The target is an uncharacterized endonuclease from Escherichia coli, and the chain shown may be one domain of it.

Target sequence, numbered sequentially from its first residue: DIHGRVVRVLDGDTIEVMDSRKAVRIRLVNIDAPEKKQDYGRWSTDMMKSLVAGKTVTVTYFQRDRYGRILGQVYAPDGMNVNQFMVRAGAAWVYEQYNTDPVLPVLQNEARQQKRGLWSDADPVPPWIWRHRK

Starting binder, a nanobody numbered the same way: QVQLVESGGGSAQPGGSLRLSCAVSGSISGIYLLGWFRQAPGKQRELVARIFTFVPYPNYADSVKGRFTISRDNGWNTVYLQSNSLKPEDSAVYYCNVSKGAGKGSGSENYWGQGTQVTVSS

Folding the sequences together gives this model.
Amino acid sequence: DIHGRVVRVLDGDTIEVMDSRKAVRIRLVNIDAPEKKQDYGRWSTDMMKSLVAGKTVTVTYFQRDRYGRILGQVYAPDGMNVNQFMVRAGAAWVYEQYNTDPVLPVLQNEARQQKRGLWSDADPVPPWIWRHRK
Amino acid sequence: QVQLVESGGGSAQPGGSLRLSCAVSGSISGIYLLGWFRQAPGKQRELVARIFTFVPYPNYADSVKGRFTISRDNGWNTVYLQSNSLKPEDSAVYYCNVSKGAGKGSGSENYWGQGTQVTVSS
């Protein structure tokens, strides 16, 4: 596991954590936050900052992605599961095709039913669809 | 527009207690985060306590953990800060803050109260 201070929040699903003497980029596994220029993207980033900026987090992981980022589960100092919180808040989508956490779809449905965050939009667009538009 | 009115500030002895209140009114739809900040003379404004509207997950500054409790009423009309075991270091102007999700093109909009003075004798 990694235990380190969050030194940057890049967006709603990507942070940098100090691991010993080196900043390591963490991609929150199983979720996909709206892109920076996408509707709710800046708000999603603000949500992540409110949860972890400047705090020491615990990251559990199994692998890195093709860009060298750790694909991880992030826990706040009090043990709160940040990946799950982002979905519960309506600040990120579940990656349904690759999801390994059976709690996430339940939290997404809750957020959708309560019209939280991005689910307050009548026609929300998944980030993976939005990314491929030109 | 969101209007915030703080009350409950004042003087206390060390070890004493104060209960701060913030009445929230106006266009409250979209508020997702409510909290208290404080600013002592010569220092930067700092977070004291914060709570989300959609889940009971409060956050506290390390300096107040175990002593202060943030709470709210149903419907988010009033947010409270129960400040126990007060120390001279807690003397500051305390500000109520709410964050409202802007959604589409912007980040959060933040609204602040006028502040209420808390003074703890040394």

Every structure and every effect on binding described here was computed, not measured.

## Y32E with S106Q

The first variant carried two mutations, Y32E in CDR1 and S106Q in CDR3. Together they were predicted to render the binder much less potent at binding the target. In the starting design, the ring of the binder's Y32 lay against W43 and M47 of the target, while the binder's S106 only grazed the target's R42 and W43. With both mutations in place, the model could no longer settle on a reliable placement for the binder, so there were no new contacts to compare. A plausible reason is that glutamate replaced an aromatic ring with a charged group beside two largely nonpolar target side chains. The S106Q mutation was not tested separately, so its share remains unknown. The starting design stayed the running best.

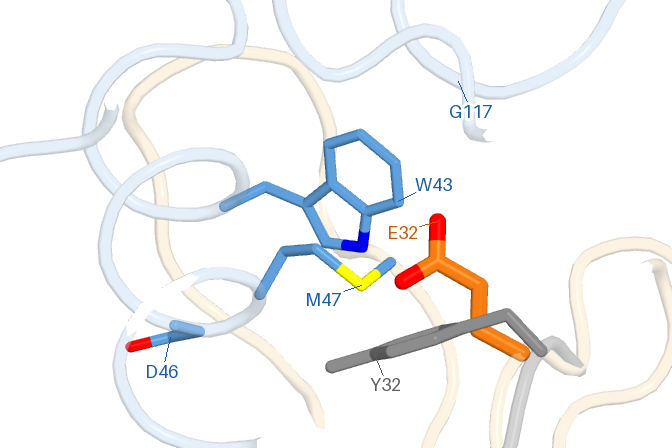
Y32E laid onto the earlier design's pose, with the old side chain in gray, the new one in orange and target residues W43, D46, M47 and G117 in blue. Each close-up shows one of several predicted models, with close polar atoms joined by dashes; the text follows the consensus of the predictions, so the two can differ.

## K104F

Here K104F, in CDR3, was examined. Binding to the target was predicted to be greatly diminished by it. The binder's K104 had rested against the target's D39 and formed a salt bridge with the target's D121. Phenylalanine has no charge with which to replace that bridge, and the model again gave no dependable arrangement of the two proteins. The likely inference is that a positive charge suits this acidic corner of the target, and that a bulky nonpolar ring does not. The starting design was kept.

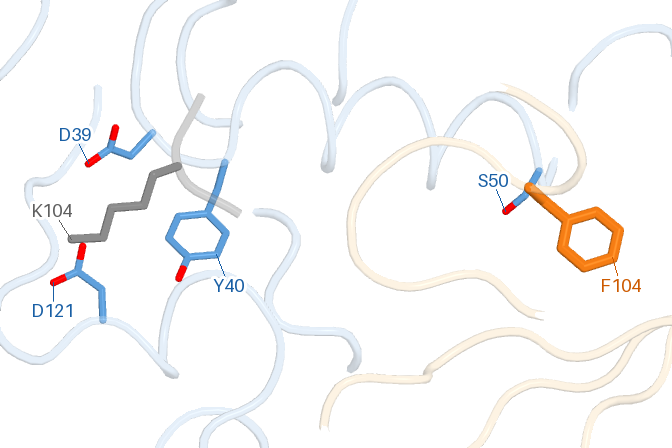
K104F laid onto the earlier design's pose, with target residues D39, Y40, S50 and D121.

## L33Q with S106Q

What happened to binding with L33Q in CDR1 and S106Q in CDR3 was that it was predicted to go down. The binder's L33 had made only slight contact with the target's S50, and Q33 made no lasting contact at all. At position 106, glutamine grazed the target's R42 and W43 much as serine had.

The larger changes lay elsewhere in the binder. F52 no longer rested on the target's M47, and Y57 lost both its hydrogen bond to D78 and its packing there. K104 gained a backbone-to-backbone hydrogen bond with the target's Y40. One possible reading is that a polar side chain at position 33 disturbed the neighboring CDR2 contacts, but the two mutations were made together and cannot be told apart. The starting design remained the running best.

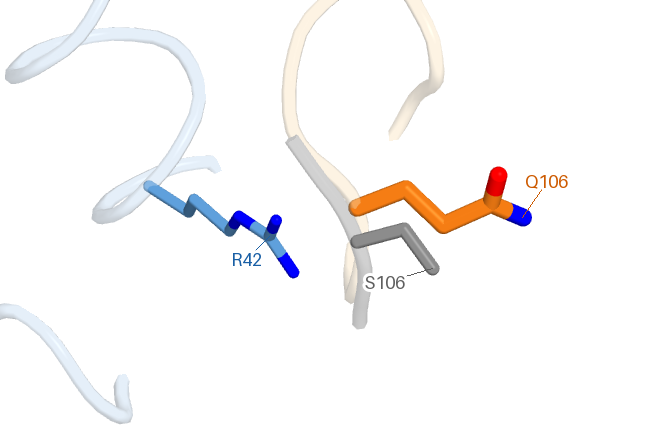
S106Q beside target residue R42.

## Y57N with S108T

It was the pair Y57N, in CDR2, and S108T, in CDR3, that was evaluated next, and the resulting binder was predicted to be a looser binder of the target than the running best. The binder's Y57 had made a hydrogen bond to the target's D78 and lain against D78, M80 and F85. N57 held none of these contacts steadily.

At position 108, by contrast, threonine kept both of serine's hydrogen bonds to the target's D46, one from the backbone and one from the side chain, and its extra methyl group added some packing there. The contacts therefore point toward the loss of the tyrosine, since the shorter asparagine has no ring to cover M80 and F85, although the pair does not prove it. The starting design was carried forward.

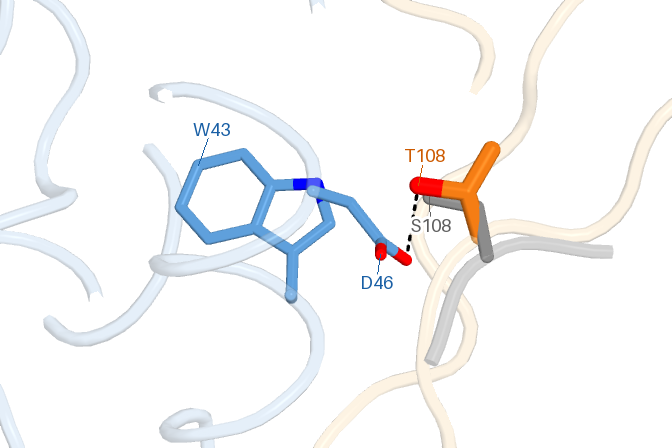
S108T beside target residues W43 and D46.

## F54Y with K104V

The mutations F54Y in CDR2 and K104V in CDR3 were predicted to render the binder much less potent at binding the target. The binder's F54 had sat among M47, F85, A89 and R116 of the target, and K104 had kept its place by D39 and its salt bridge with D121. The model found no trustworthy pose for the double variant, so neither new side chain could be assigned contacts.

Valine, like the phenylalanine tried earlier at position 104, cannot carry the positive charge that faced the target's acids, which may account for part of the fall. Whether the added hydroxyl of Y54 also did harm cannot be judged from this pair. The starting design was retained.

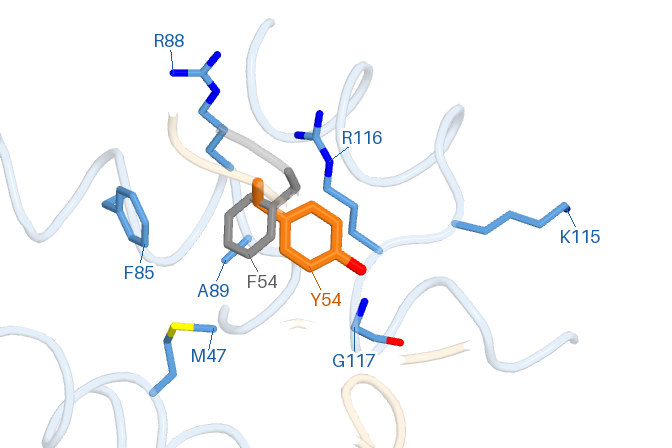
F54Y laid onto the earlier design's pose, with target residues M47, F85, R88, A89, K115, R116 and G117.

## G105Y with G107D

Here G105Y and G107D, both in CDR3, were examined. Binding to the target was predicted to be diminished by them. The binder's two glycines had made only passing contact with the target, G105 near R42 and G107 near R42, W43 and D46. In the variant, the backbone of Y105 formed a hydrogen bond to the target's R42, and D107 made a salt bridge with the same arginine.

D107 also brought its negative charge close to the target's D46, which carries the same charge. That repulsion may have offset some of the gain, but the contacts do not fully explain the result, nor do they show which mutation mattered more. The starting design was still the one to beat.

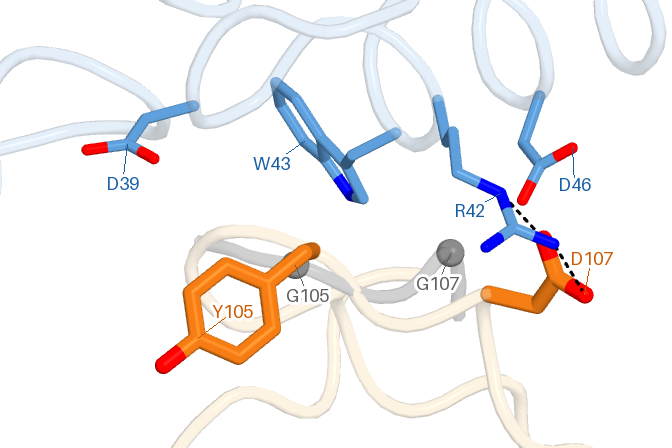
G107D and G105Y beside target residues D39, R42, W43 and D46.

## Y57M

What happened to binding with Y57M, in CDR2, was that it was predicted to go down sharply. This mutation stood alone, so the effect belongs to position 57. The binder's Y57 had combined a hydrogen bond to the target's D78 with packing against D78, M80 and F85. M57 kept no steady contact with the target, while the binder's K104 gained a backbone-to-backbone hydrogen bond with the target's Y40.

Methionine is nonpolar and flexible, with neither a hydroxyl nor an aromatic ring. The inference is that greasiness alone does not replace a side chain that was serving an acid and a nonpolar patch at once. The starting design was kept.

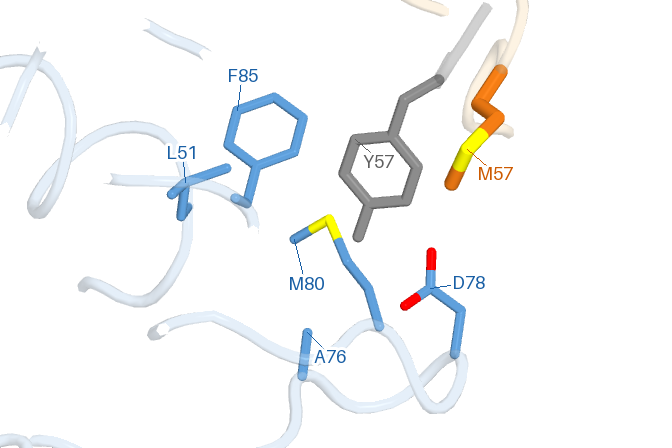
Y57M beside target residues L51, A76, D78, M80 and F85.

## G101A

It was G101A, in CDR3, that was evaluated, and the resulting binder was predicted to be a tighter binder of the target than the running best. The binder's G101 had only skimmed the target's W43, whereas the methyl group of A101 lay against that ring.

The other changes were mixed. The binder's F54 shifted from the target's M47 to R88, K104 lost its salt bridge with D121, and S108 lost its backbone hydrogen bond to D46. The added nonpolar contact with W43 is a reasonable but partial explanation, because the list of contacts lost is longer than the list gained. G101A was carried forward, and the starting design plus this mutation became the running best.

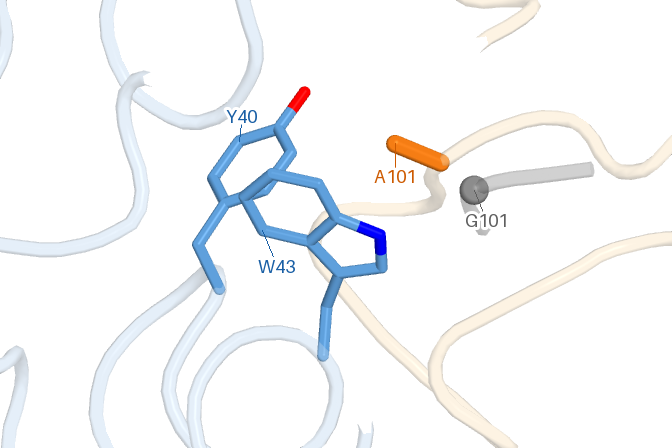
G101A beside target residues Y40 and W43.

## F52L

The F52L mutation, in CDR2, was predicted to render the binder less potent at binding the target. In the running best, the binder's F52 covered M47, L51 and F85 of the target. L52 reached only F85. Nearby, the binder's F54 lost its contact with the target's R88, and Y57 lost its contact with F85.

Leucine is also nonpolar, so the change was mainly one of shape and size. A smaller side chain without a ring probably covered this patch less completely. The running best, with G101A, was unchanged.

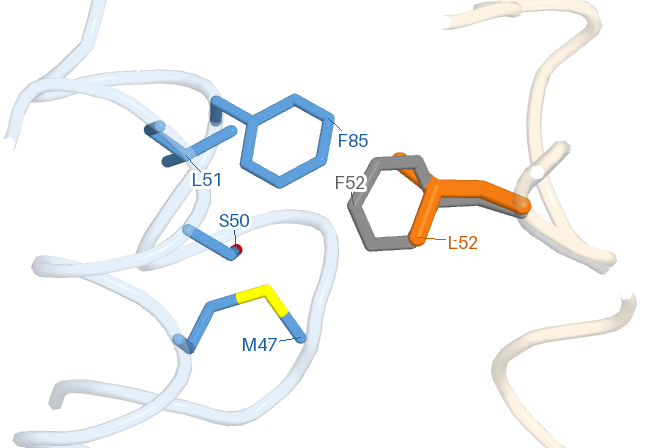
F52L beside target residues M47, S50, L51 and F85.

## G103K

Here G103K, in CDR3, was examined. Binding to the target was predicted to be essentially unaffected by it. The binder's G103 had contributed a backbone-to-backbone hydrogen bond with the target's Y40. K103 kept that bond, packed against D39 and Y40, and formed salt bridges with D39 and D121.

Those look like generous gains, yet the binder's neighboring K104 lost its packing on D39. Perhaps the new lysine partly took over a role that a positive charge was already filling. The mutation was not adopted, and the G101A design stayed the running best.

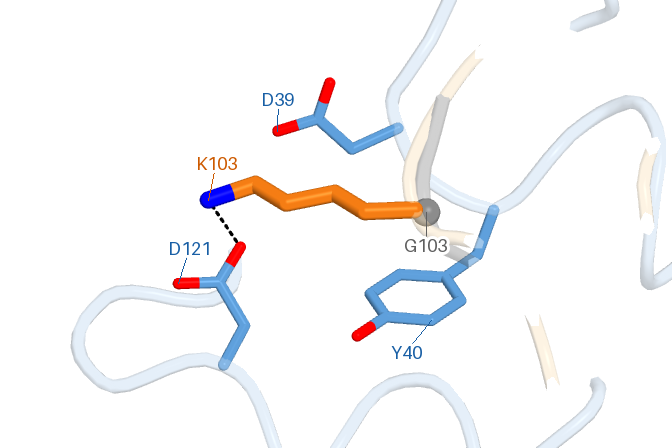
G103K beside target residues D39, Y40 and D121.

## A102G

What happened to binding with A102G, in CDR3, was that it was predicted to stay about where it was. The binder's A102 had lightly touched the target's Y40 and W43, and G102 lightly touched only W43. Elsewhere in the binder, F54 regained its contact with the target's M47, and S108 showed both its backbone and its side-chain hydrogen bonds to D46.

Removing one methyl group from a side chain that did little at the interface would be expected to cost little. The recovered contacts brought no predicted gain, and the contacts do not explain why. The G101A design was kept.

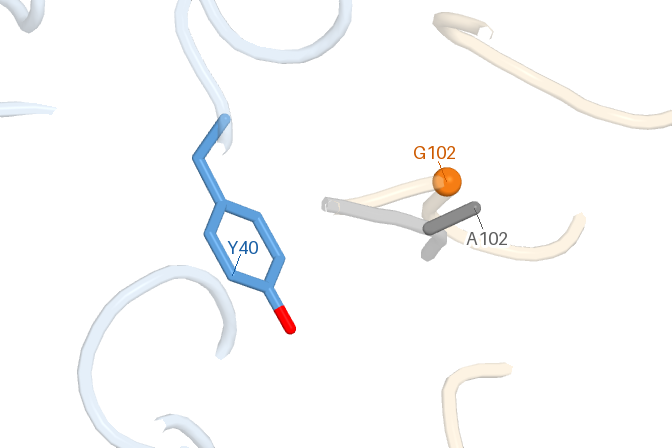
A102G beside target residue Y40.

## G107D

It was G107D alone, in CDR3, that was evaluated this time, and the resulting binder was predicted to be a much looser binder of the target than the running best. The binder's G107 had brushed the target's R42 and W43. D107 packed against R42 and formed a salt bridge with it, as it had when paired with G105Y.

On paper this is a favorable exchange, with opposite charges meeting, and the contacts do not explain so large a fall. An aspartate may demand something of the loop that glycine did not, but that is only a possibility. The G101A design remained the running best.

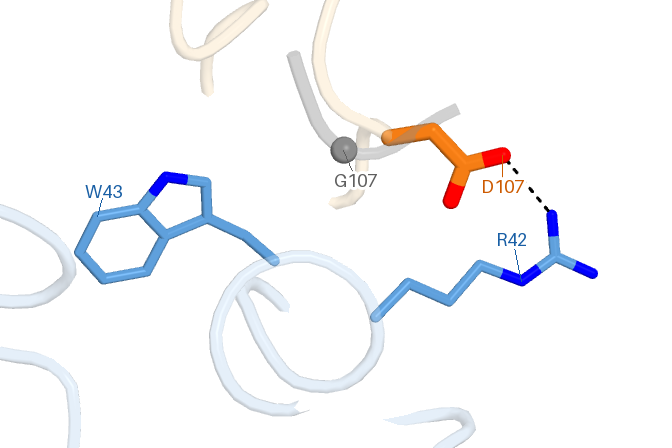
G107D beside target residues R42 and W43.

## F52Y with G105A

The mutations F52Y in CDR2 and G105A in CDR3 were predicted to render the binder more potent at binding the target. Y52 kept the packing of the binder's F52 on M47, L51 and F85, and added hydrogen bonds to both the backbone and the side chain of the target's S50. A105 only grazed D39 and R42, and the backbone hydrogen bond that G105 had made to R42 was gone.

Around them, the binder's F54 regained M47 and made a backbone hydrogen bond to R116, while A101 lost its packing on W43. Tyrosine keeps the aromatic ring and adds a polar group near a polar serine, so F52Y offers the clearer rationale, but the pair was never separated. Both mutations joined G101A in the new running best.

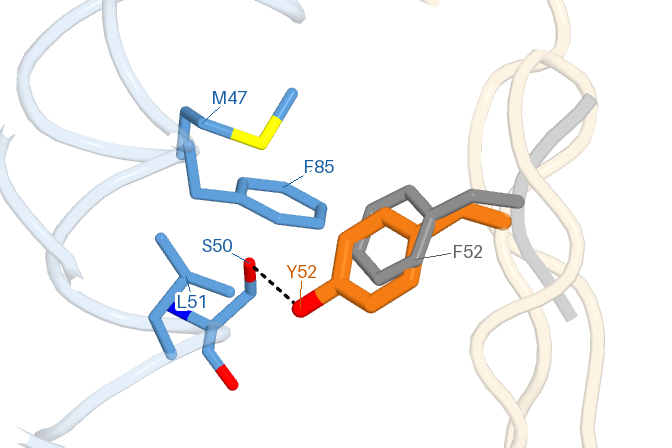
F52Y beside target residues M47, S50, L51 and F85.

## Y57R

Here Y57R, in CDR2, was examined. Binding to the target was predicted to be greatly diminished by it. The binder's Y57 had again paired a hydrogen bond to D78 with packing on D78, M80 and F85. R57 formed a salt bridge with D78 and lay against M80, but it no longer covered F85. The binder's F54 also lost its backbone hydrogen bond to R116.

The charge match with D78 was real in the model, yet it did not compensate. As with asparagine and methionine at this position, the aromatic ring was missing, which is the likeliest common reason. The running best stayed the design with G101A, F52Y and G105A.

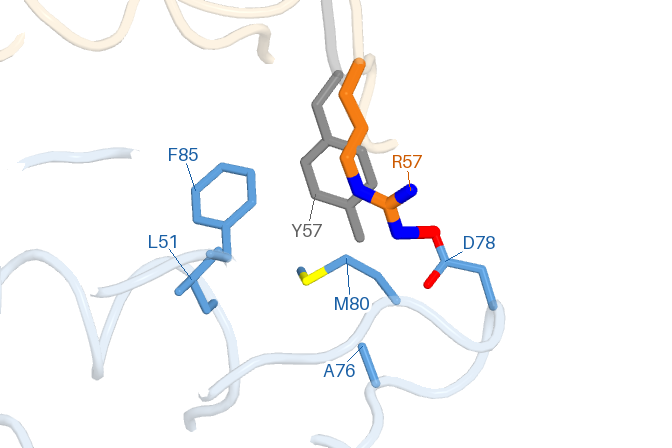
Y57R beside target residues L51, A76, D78, M80 and F85.

## Y57R with A102G

What happened to binding with Y57R in CDR2 and A102G in CDR3 was that it was predicted to go down. R57 behaved as before, bridging to the target's D78 and touching M80 without reaching F85. G102 lightly touched the target's W43, where A102 had made no steady contact.

The binder's A101 packed on W43 again, but F54 lost its backbone hydrogen bond to R116 and K104 lost its packing on Y40. Losing the tyrosine ring remains the plausible cause, and whatever A102G contributed did not make up for it. The running best was unchanged.

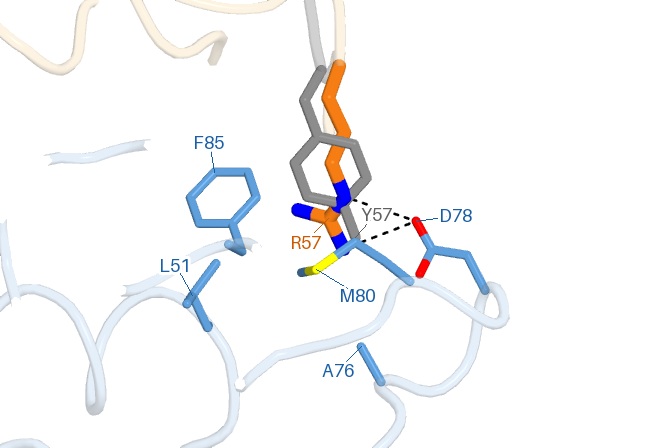
Y57R, from the variant that also carried A102G, beside target residues L51, A76, D78, M80 and F85.

## Y57R with G103K

It was Y57R together with G103K, in CDR3, that was evaluated, and the resulting binder was predicted to be a looser binder of the target than the running best. R57 once more exchanged the contact with F85 for a salt bridge with D78. K103 packed on D39 and Y40, made salt bridges with D39 and D121, and formed a backbone-to-backbone hydrogen bond with Y40.

Meanwhile, the binder's Y52 lost its hydrogen bond to the backbone of S50 and its packing on L51. Even with several new charged contacts, the variant fell short, which suggests that they could not stand in for the aromatic contacts. The design with G101A, F52Y and G105A was retained.

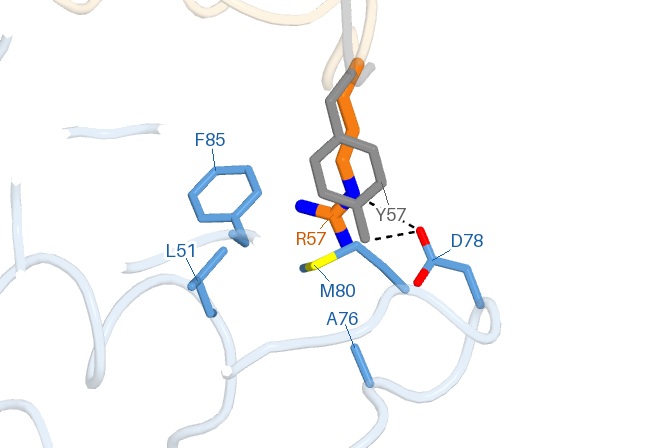
Y57R, from the variant that also carried G103K, beside target residues L51, A76, D78, M80 and F85.

## The final design

The best design overall was the starting nanobody with F52Y, G101A and G105A, predicted to bind far better than the start.

Final binder sequence: QVQLVESGGGSAQPGGSLRLSCAVSGSISGIYLLGWFRQAPGKQRELVARIYTFVPYPNYADSVKGRFTISRDNGWNTVYLQSNSLKPEDSAVYYCNVSKAAGKASGSENYWGQGTQVTVSS

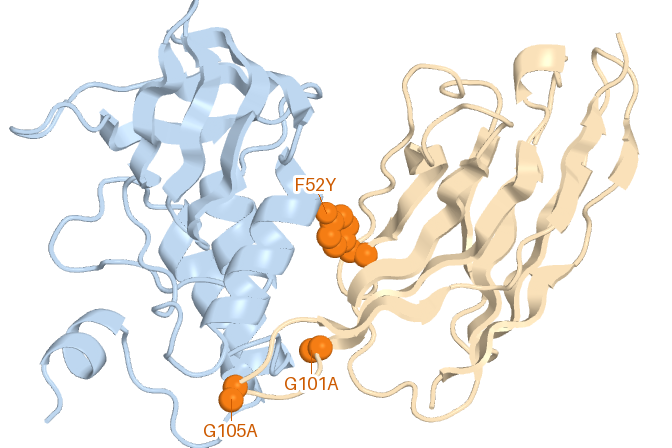
The whole final complex, with the target in pale blue, the binder in pale orange and the side chains that differ from the start as orange spheres.

## What this target wants from a binder

The predictions favor an aromatic CDR2 surface against the target's M47, L51 and F85. Position 52 needs a ring: leucine was worse, and tyrosine, which can also bond to S50, came with a gain shared with G105A. Position 57 favors tyrosine, which serves D78, M80 and F85 together; asparagine, methionine and arginine all accompanied losses. F54 fills the space near M47, F85, A89 and R116, and its one replacement was tested only alongside a change at K104.

In CDR1, Y32 suits W43 and M47, and an acid there is best avoided, though that test was also a pair. In CDR3, position 104 favors a positive charge near D39 and D121 over a nonpolar side chain. S108 supplies hydrogen bonds to D46, and threonine preserved them. A small alanine at position 101 helped, while position 107 is best left as glycine, despite the attraction an aspartate finds in R42. Additional salt bridges, as at position 103, are no substitute for a well-covered nonpolar patch.